# Reading the interface between a minibinder and a DUF2399 protein

The target is a DUF2399 domain-containing protein from Micromonospora sp. KC723, with this modelled sequence: MKHALTLREIRRLAPLRLAPQTVHVCENPRVLEAAADVGAAAAIVCTMGNPTTVTLALLDAVMESPDVRLLYHGDFDWPGIAIADRIMRRYHAQPWQFMAADYRWAVAQATERGTPQQPLTGRASETPWDPALSSAMAETATAIHEEAVIGRLLDDLRRRR

The starting design is a 63-residue minibinder: MDDDAEKVLVQLLNPNGDPVRVEFTLDPDGTLTVRAFDPDADEDDPAFRALRAALERVARRRR

The predicted pose of the binder on its target:
């Protein structure tokens, strides 16, 4: 059942203070589902595609806590790069397995496994957090979506608290 | 008929370090709601209530 707080209730609550934690921001809800399936306790926010008003409101509230850090992973395609740039600039988030080396690893895995390549299309965007990433993506011209690397993300989430 | 509500799914750590899974929904009229996602979740947990209130405060500022 959905419940909304009244103005009176909001005025009586103290400001939010989250415990110290690293919040992992990702795009595909399958990442959160996989973490839940294996009981990983890491903090995760799934944007479910392009961040909506509710996603940004949530992250704004989370970042009111001074001891919270954000890490971001998204799709290796040009729309995903643009979203990542926006999130990192808004919140000073750091890349989470979202560097050129991570992209090259994912492409090598897809090749090794014989997974059909997904063509990279659309207008290239810069990757200020790692200029080599944009170059690697443009040269290889293969899109890598989050579901292709869920296992690697999950391994990391199982180690973090 | 109208599926324009925005949703986000999260897992966050409460003060005890335990994961709490929640769904946030923002309706087109600007109403923000927060629901526990686990059947065993305690919606009266102070950390959950504080998070919900902070998000309602932020959502109201954006209207």
């Amino acid at each position: 059942m959905k419940h909304a707080l009244t103005l009176r209730e909001i005025r009586r609550l103290a400001p939010l203070r989250l415990a110290p934690q690293t919040v992992h921001v990702c795009e595909n809800p399958r990442v959160l589902e996989a973490a839940a399936d294996v009981g990983a306790a890491a903090a995760i926010v799934c944007t479910m595609g392009n961040p909506t008003t509710v996603t940004l409101a949530l992250l704004d509230a989370v970042m009111e806590s001074p001891d919270v850090r954000l890490l971001y992973h998204g799709d290796f395609d040009w729309p995903g790069i643009a979203i990542a740039d926006r999130i990192m600039r808004r919140y000073h988030a750091q890349p989470w397995q979202f560097m050129a080396a991570d992209y090259r690893w994912a492409v090598a895995q897809a090749t090794e496994r014989g997974t059909p390549q997904q063509p990279l299309t659309g207008r290239a965007s810069e990757t200020p957090w790692d200029p080599a990433l944009s170059s690697a993506m443009a040269e290889t011209a293969t899109a890598i979506h989050e579901e292709a690397v869920i296992g690697r993300l999950l391994d990391d989430l199982r180690r973090r608290r | 008929m109208d599926d324009d509500a925005e949703k986000v799914l999260v897992q966050l750590l409460n003060p005890n370090g335990d994961p709490v899974r929640v769904e946030f929904t923002l309706d087109p009229d600007g109403t923000l709601t927060v629901r526990a996602f686990d059947p065993d979740a305690d919606e009266d947990d102070p950390a959950f209530r504080a998070l919900r209130a902070a998000l309602e405060r932020v959502a109201r500022r954006r209207r």

The site on the target includes a strand (Ile44 to Cys46), its flanking loops, and helical surface around Leu32 and from Thr53 to Val62. All structures and outcomes here are model predictions, and none comes from an experiment.

Each candidate is made from, and compared with, the parent sequence, meaning the best design so far. Substitutions carry forward only when a candidate becomes the new parent. The starting design has no reliably modelled position on the target.

## The binder's strands and the loop between them

What happens with Q11V in the binder's first strand and L26V in its second?

Prediction: The candidate is predicted to bind more weakly than the parent sequence. Valine generally suits strands, but it lacks glutamine's hydrogen-bonding amide and leucine's reach. Neither design can be placed confidently on the target, so contacts cannot explain the result.

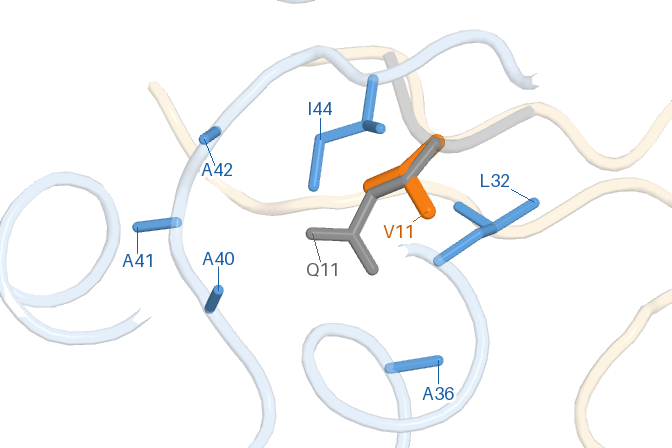
Q11V is shown near target Leu32, Ala36 and Ile44, with the old side chain gray, the new one orange and target residues blue. These views use one predicted model apiece and draw its polar contacts as dashes; the text goes by what most predictions agree on, which may be fewer bonds.

How does Q11V fare when paired with L13V, also in the first strand?

Prediction: Weaker binding is predicted here too. Both positions become small and branched, and the binder's placement remains uncertain. Q11V is common to both candidates so far, but its own effect is not separated from those of its partners.

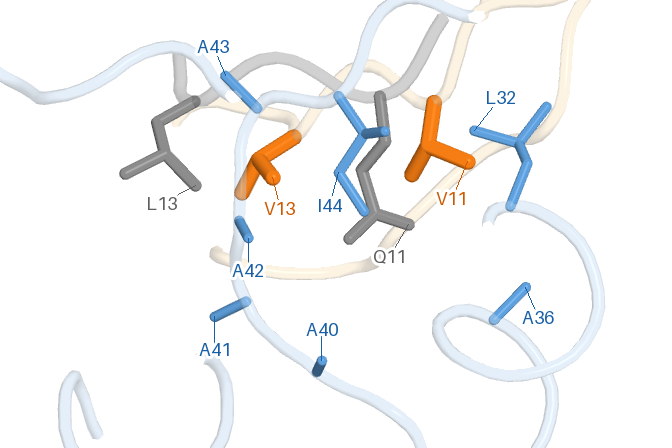
Q11V and L13V appear with target Leu32, Ala36 and Ala40 to Ile44.

What follows from L13P at the end of the first strand and P15E in the next loop?

Prediction: This candidate is predicted to bind much more tightly, and it becomes the parent sequence. The binder now has a defined position, with its Pro13 resting against target Ala43, while its Glu15 makes no lasting target contact. Proline restricts the backbone, so adding one and removing another may reshape the strand's exit to suit the site. Neither substitution can be credited alone.

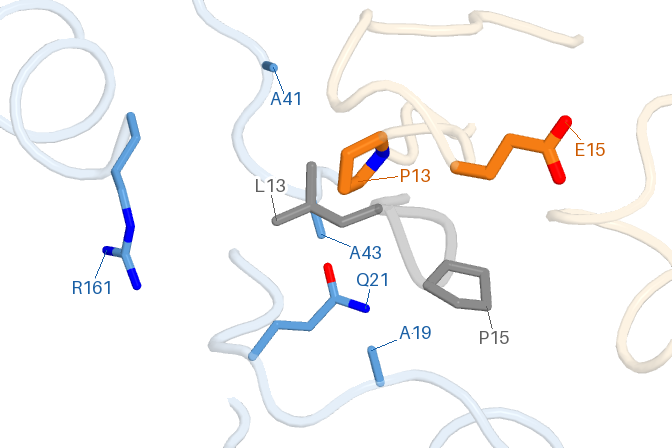
L13P and P15E are shown with target Ala19, Gln21, Ala41, Ala43 and Arg161.

## The first strand beside target Met48 and Val54

Do K7R and V10F, both in the first strand, change binding?

Prediction: The pair is predicted to bind more weakly. Binder Lys7 lies against target Met48, whereas Arg7 only grazes that region. Binder Phe10 keeps valine's contact with target Leu58 and adds Val45. However, the binder shifts, separating its Phe24, Ala50 and Leu51 from target Leu58, Leu16 and Ala61, respectively. The aromatic ring may be too bulky for this space.

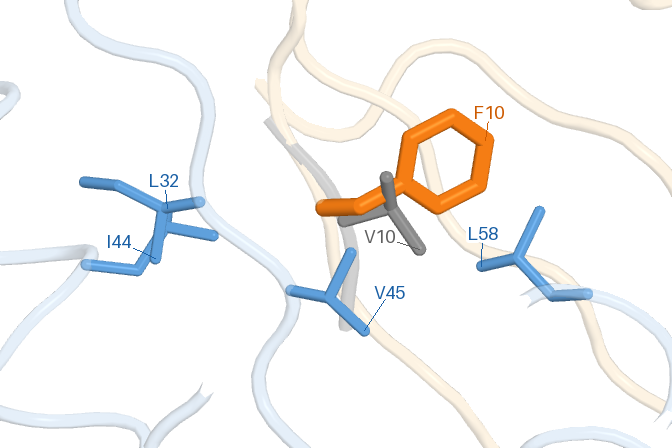
V10F is shown among target Leu32, Ile44, Val45 and Leu58.

What is the effect of removing neighboring charges from that strand with E6Q and K7L?

Prediction: Binding is expected to weaken. Like Glu6, binder Gln6 touches target Thr52 to Val54 and hydrogen-bonds to the backbone of Thr53 and Val54. Binder Leu7 still meets target Met48, so local contacts explain little. Elsewhere the binder moves and its Leu51 leaves target Val62, although its Arg57 gains contact with target Ile10 and a salt bridge to Glu64.

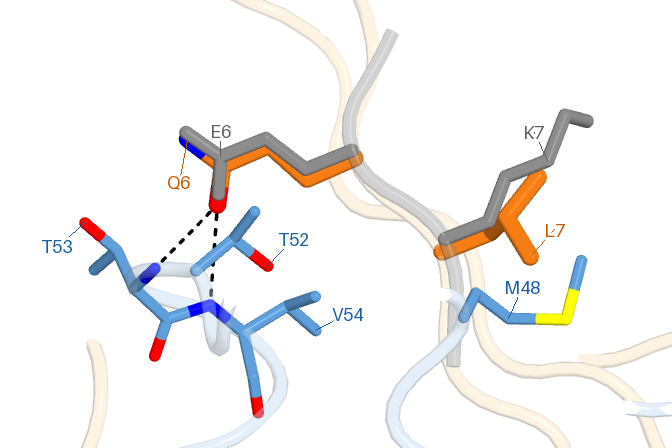
E6Q and K7L appear beside target Met48 and Thr52 to Val54.

What if the same positions become aromatic, through E6Y and K7Y?

Prediction: The candidate is predicted to bind far more weakly, and it has no dependable placement. In the parent, binder Glu6 accepts backbone hydrogen bonds at the start of a target helix, where exposed amide groups favor a negative charge. Tyrosine is probably a poor replacement there, though crowding by binder Tyr7 near target Met48 could also contribute.

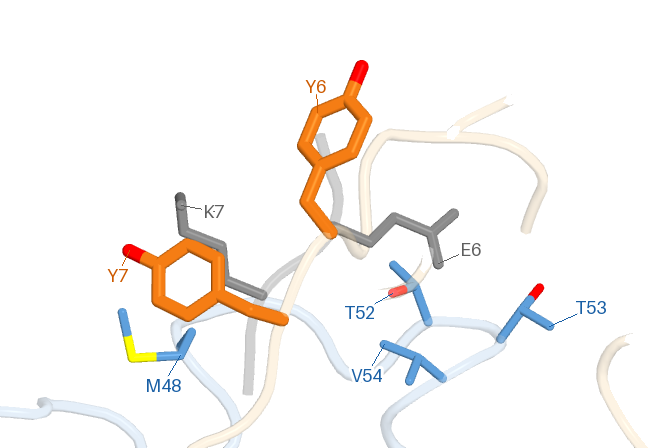
E6Y and K7Y are drawn with target Met48 and Thr52 to Val54.

## The binder's helix and the strands beside it

How does the binder respond to F24V in the second strand and R49V in the helix?

Prediction: It is predicted to bind more weakly. Binder Phe24 reaches target Leu58, while the smaller Val24 meets Val54 instead. Binder Arg49 leans on target Leu16, while Val49 has no steady partner. The binder shifts, gaining contacts at target Thr52 and Thr53, but its Ala50 loses target Leu16 and its Leu51 loses Ala61 and Val62. Poorer hydrophobic coverage is a plausible cause.

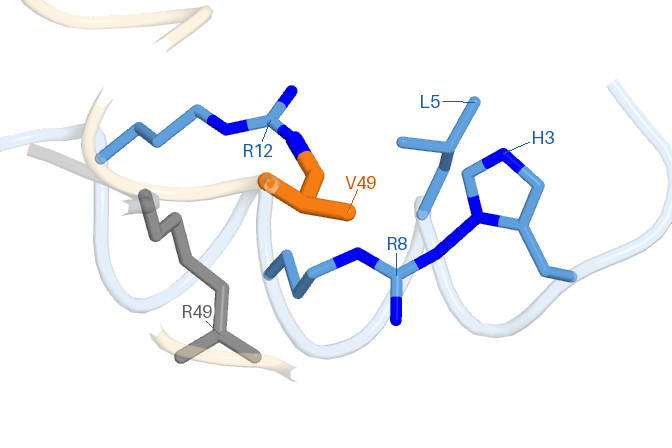
R49V is shown near target His3, Leu5, Arg8 and Arg12, with the old binder laid onto the new pose.

What comes of combining K7R with L55F in the helix?

Prediction: The model again expects weaker binding. Binder Arg7 keeps target Met48, and binder Phe55 touches target Val54, Ala57 and Leu58 just as leucine does. Binder Val8, however, loses target Thr55. Binder Arg57 and Arg62 gain salt bridges to target Glu64 and Asp60, but Arg62 also approaches the positive target Arg90. That repulsion, or an awkward fit of the ring, may offset the gains.

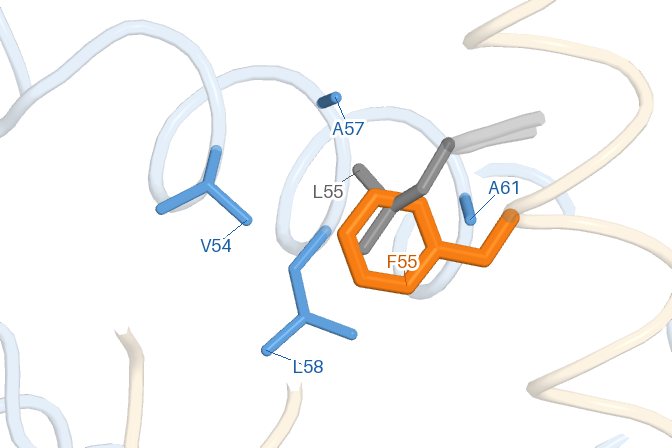
L55F appears with target Val54, Ala57, Leu58 and Ala61.

Where do R21G in the second strand and A47S in the helix lead?

Prediction: The candidate is predicted to bind more tightly and becomes the parent sequence, retaining L13P and P15E. Binder Gly21 gives up arginine's contacts with target Leu32 and Ala36, and binder Ser47, like alanine, only brushes target Leu18. Binder Val10 gains target Val45, while binder Val58 loses target Ala57. Removing a long, charged side chain from a nonpolar patch may let the first strand settle, but the contacts give no clear explanation and neither substitution is tested alone.

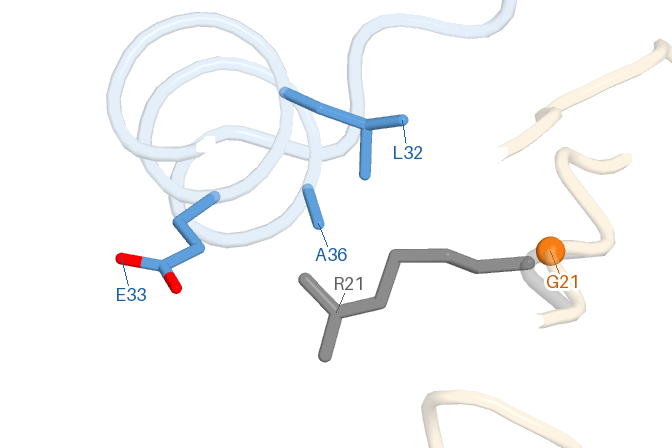
R21G is shown with target Leu32, Glu33 and Ala36.

## The surface around target Val45, Val54 and Leu58

How do K7R and V10F behave in this parent sequence?

Prediction: This time the pair is predicted to bind much more weakly. Binder Arg7 holds on to target Met48, and binder Phe10 touches target Leu58 as well as Val45, but binder Leu55 loses target Val54. In both parents this pair costs the binder's helix some contact, which suggests that the ring acts as a wedge.

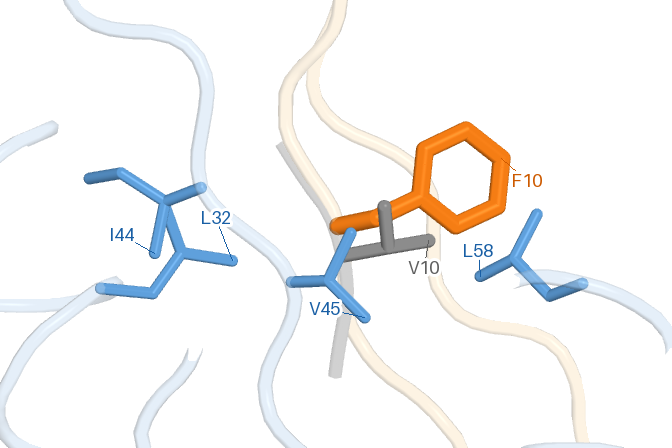
V10F is drawn with target Leu32, Ile44, Val45 and Leu58.

What about E6Q together with V10L?

Prediction: Predicted binding is far weaker. Binder Gln6 preserves the hydrogen bonds to the target backbone, but binder Leu10 meets target Leu58 in place of Val45. The binder shifts, drawing its Ala50 off target Leu16 and its Leu55 off Val54. Even a modest increase in length at binder position 10 may be hard to accommodate.

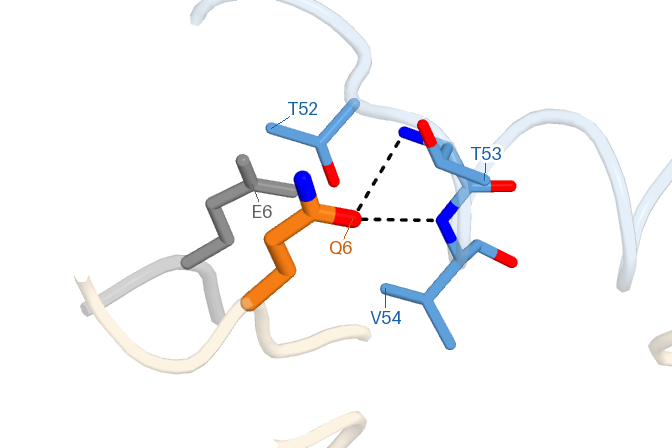
E6Q appears beside target Thr52, Thr53 and Val54.

What results when E6Q is combined with K7R?

Prediction: The candidate is predicted to bind about as tightly as the parent sequence, which stays in place. Binder Gln6 keeps the hydrogen bond to target Val54 but loses Thr53. Binder Arg7 only skims target Met48 and its surroundings, and binder Val10 loses target Val45. Since these conservative substitutions are tolerated together, V10F and V10L are the likelier causes of the two preceding outcomes.

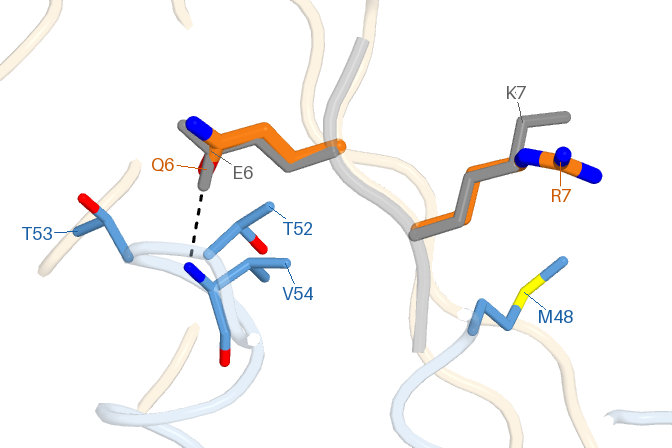
E6Q and K7R are shown near target Met48 and Thr52 to Val54.

How does E6Q fare alongside L55F?

Prediction: This combination is predicted to bind much more weakly. Binder Phe55 keeps leucine's partners, but the binder moves: its Gln6 makes no hydrogen bonds to the target backbone, and its Leu51 leaves target Ala61 and Val62. New contacts with target Leu16 and Asp60 and a salt bridge to Glu64 do not compensate. Both candidates containing L55F fall behind, suggesting that the ring fits poorly against the target helix.

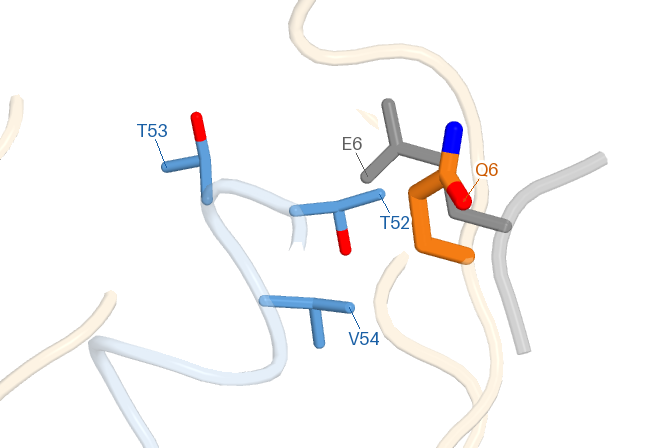
E6Q is drawn with target Thr52 to Val54.

What does V10F do in company with A50R in the helix?

Prediction: Far weaker binding is expected. Binder Phe10 again spans target Val45 and Leu58. Binder Arg50 loses alanine's contact with target Leu16, which binder Leu51 picks up. Meanwhile, binder Leu9, Pro13 and Phe24 part from target Cys46, Ala43 and Leu58, respectively. This fits crowding by the ring, though a charge beside a target leucine may add its own cost.

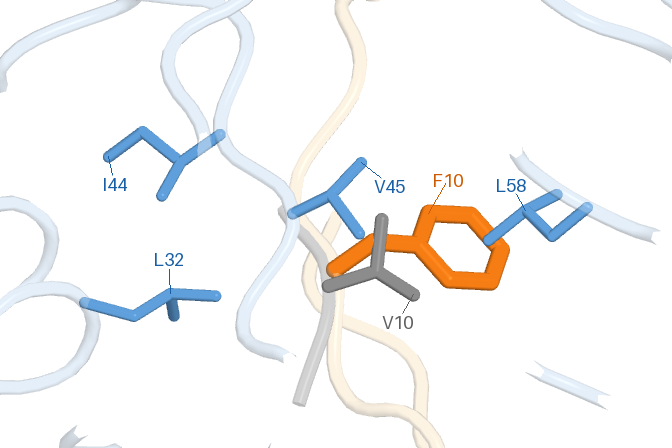
V10F appears amid target Leu32, Ile44, Val45 and Leu58.

## The strand pairing and its hydrophobic neighbors

What changes with Q11K in the first strand and R62K near the end of the helix?

Prediction: The candidate is predicted to bind much more weakly. Binder Gln11 hydrogen-bonds to the backbone of target Ala40 and Ala42. Lys11 keeps the Ala40 bond and the main-chain pairing with target Ile44, and adds nonpolar contact, but loses the Ala42 bond. Binder Leu9 also loses target Pro29 and Cys46, and binder Leu12 loses Ala43, although binder Lys62 sits more firmly against target Thr53. Glutamine's amide can both donate and accept hydrogen bonds, so it may suit this target loop better than lysine, which only donates.

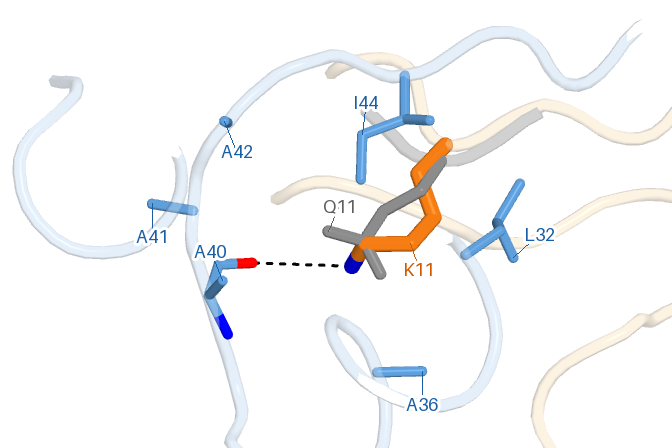
Q11K is shown with target Leu32, Ala36, Ala40 to Ala42 and Ile44.

What is the outcome of L12E in the first strand with L55A in the helix?

Prediction: Binding is predicted to be far weaker, and the binder's position becomes uncertain. In the parent, binder Leu12 covers target Ala43, and binder Leu55 covers Val54, Ala57 and Leu58. Charging one side chain and shortening the other probably removes hydrophobic burial in both places.

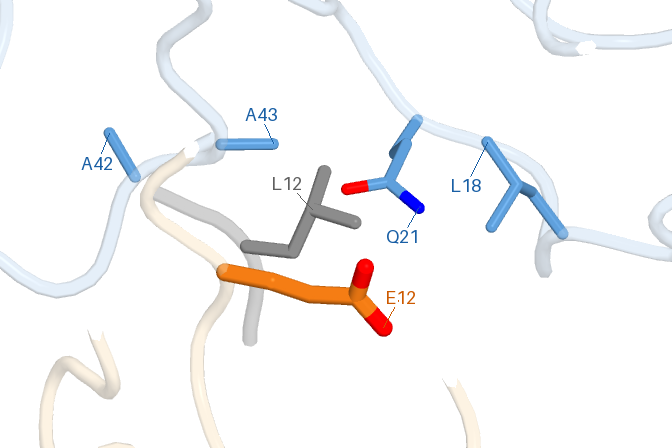
L12E appears with target Leu18, Gln21, Ala42 and Ala43.

How do V8P in the first strand and L51A in the helix affect the design?

Prediction: It is predicted to bind much more weakly, with no reliable bound arrangement. The parent's Val8 nestles against target Val54, Thr55 and Leu58, and its Leu51 against Leu58, Ala61 and Val62. Proline lacks a backbone amide hydrogen and may distort the middle of the strand, while alanine probably cannot span leucine's patch.

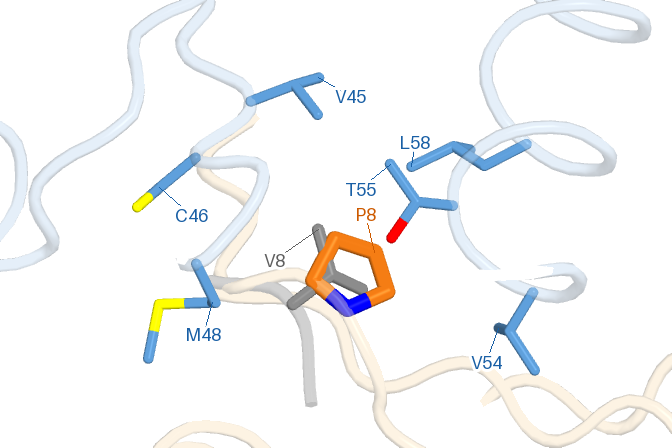
V8P is drawn with target Val45, Cys46, Met48, Val54, Thr55 and Leu58.

What happens with V8L and L12Q, both in the first strand?

Prediction: The model expects far weaker binding and cannot confidently place the binder. Leucine keeps binder position 8 hydrophobic but may overfill the space beside target Val54 and Leu58. Glutamine puts a polar group where binder Leu12 meets target Ala43. Either substitution, or both, could be responsible.

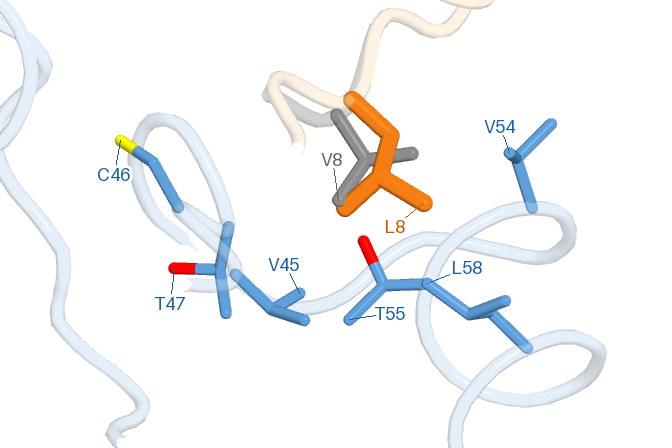
V8L is shown near target Val45 to Thr47, Val54, Thr55 and Leu58.

## The whole interface

The best design overall carries L13P, P15E, R21G and A47S. It has a confidently modelled interface and is predicted to bind much more tightly than the starting design.

Its sequence is: MDDDAEKVLVQLPNENGDPVGVEFTLDPDGTLTVRAFDPDADEDDPSFRALRAALERVARRRR

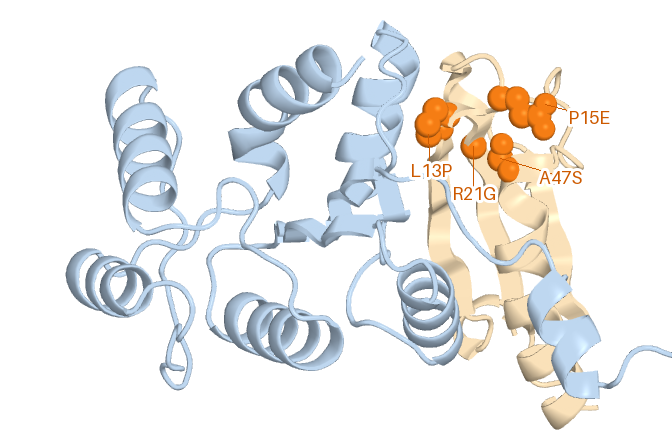
The whole complex shows the target in pale blue and the binder in pale orange, with side chains that differ from the start as orange spheres.

The predictions favor a binder strand that pairs with the target's strand, through main-chain hydrogen bonds from binder Leu9 to target Cys46 and from binder Gln11 to target Ile44. Polar side chains secure both ends: binder Glu6 bonds to the backbone of target Thr53 and Val54, and binder Gln11 to that of Ala40 and Ala42. Binder Lys7 lies along target Met48, and E6Q with K7R is tolerated.

They also favor closely fitted hydrophobic side chains. Binder Val8, Phe24, Leu26, Leu51 and Leu55 cover the target helix from Val54 to Val62. The binder's small Val10 and Ala50 meet target Val45 and Leu16, its Leu12 and Pro13 cover Ala43, its Pro19 meets Ala40 and Ala41, and its Phe37 meets Leu32. In the binder, Pro13 with Glu15 and Gly21 with Ser47 are favored as pairs, even though most of these residues make little direct contact.

Because substitutions always come in pairs here, advice on single positions is an inference. The predictions argue against enlarging binder Val10, replacing Val8 with proline or leucine, shrinking Phe24 or Leu51, and changing the size of Leu55. They likewise disfavor tyrosines at binder positions 6 and 7, lysine at 11, polar residues at 12 and arginine at 50. Keeping the strand pairing and the hydrophobic fit is favored over gaining salt bridges at the rim.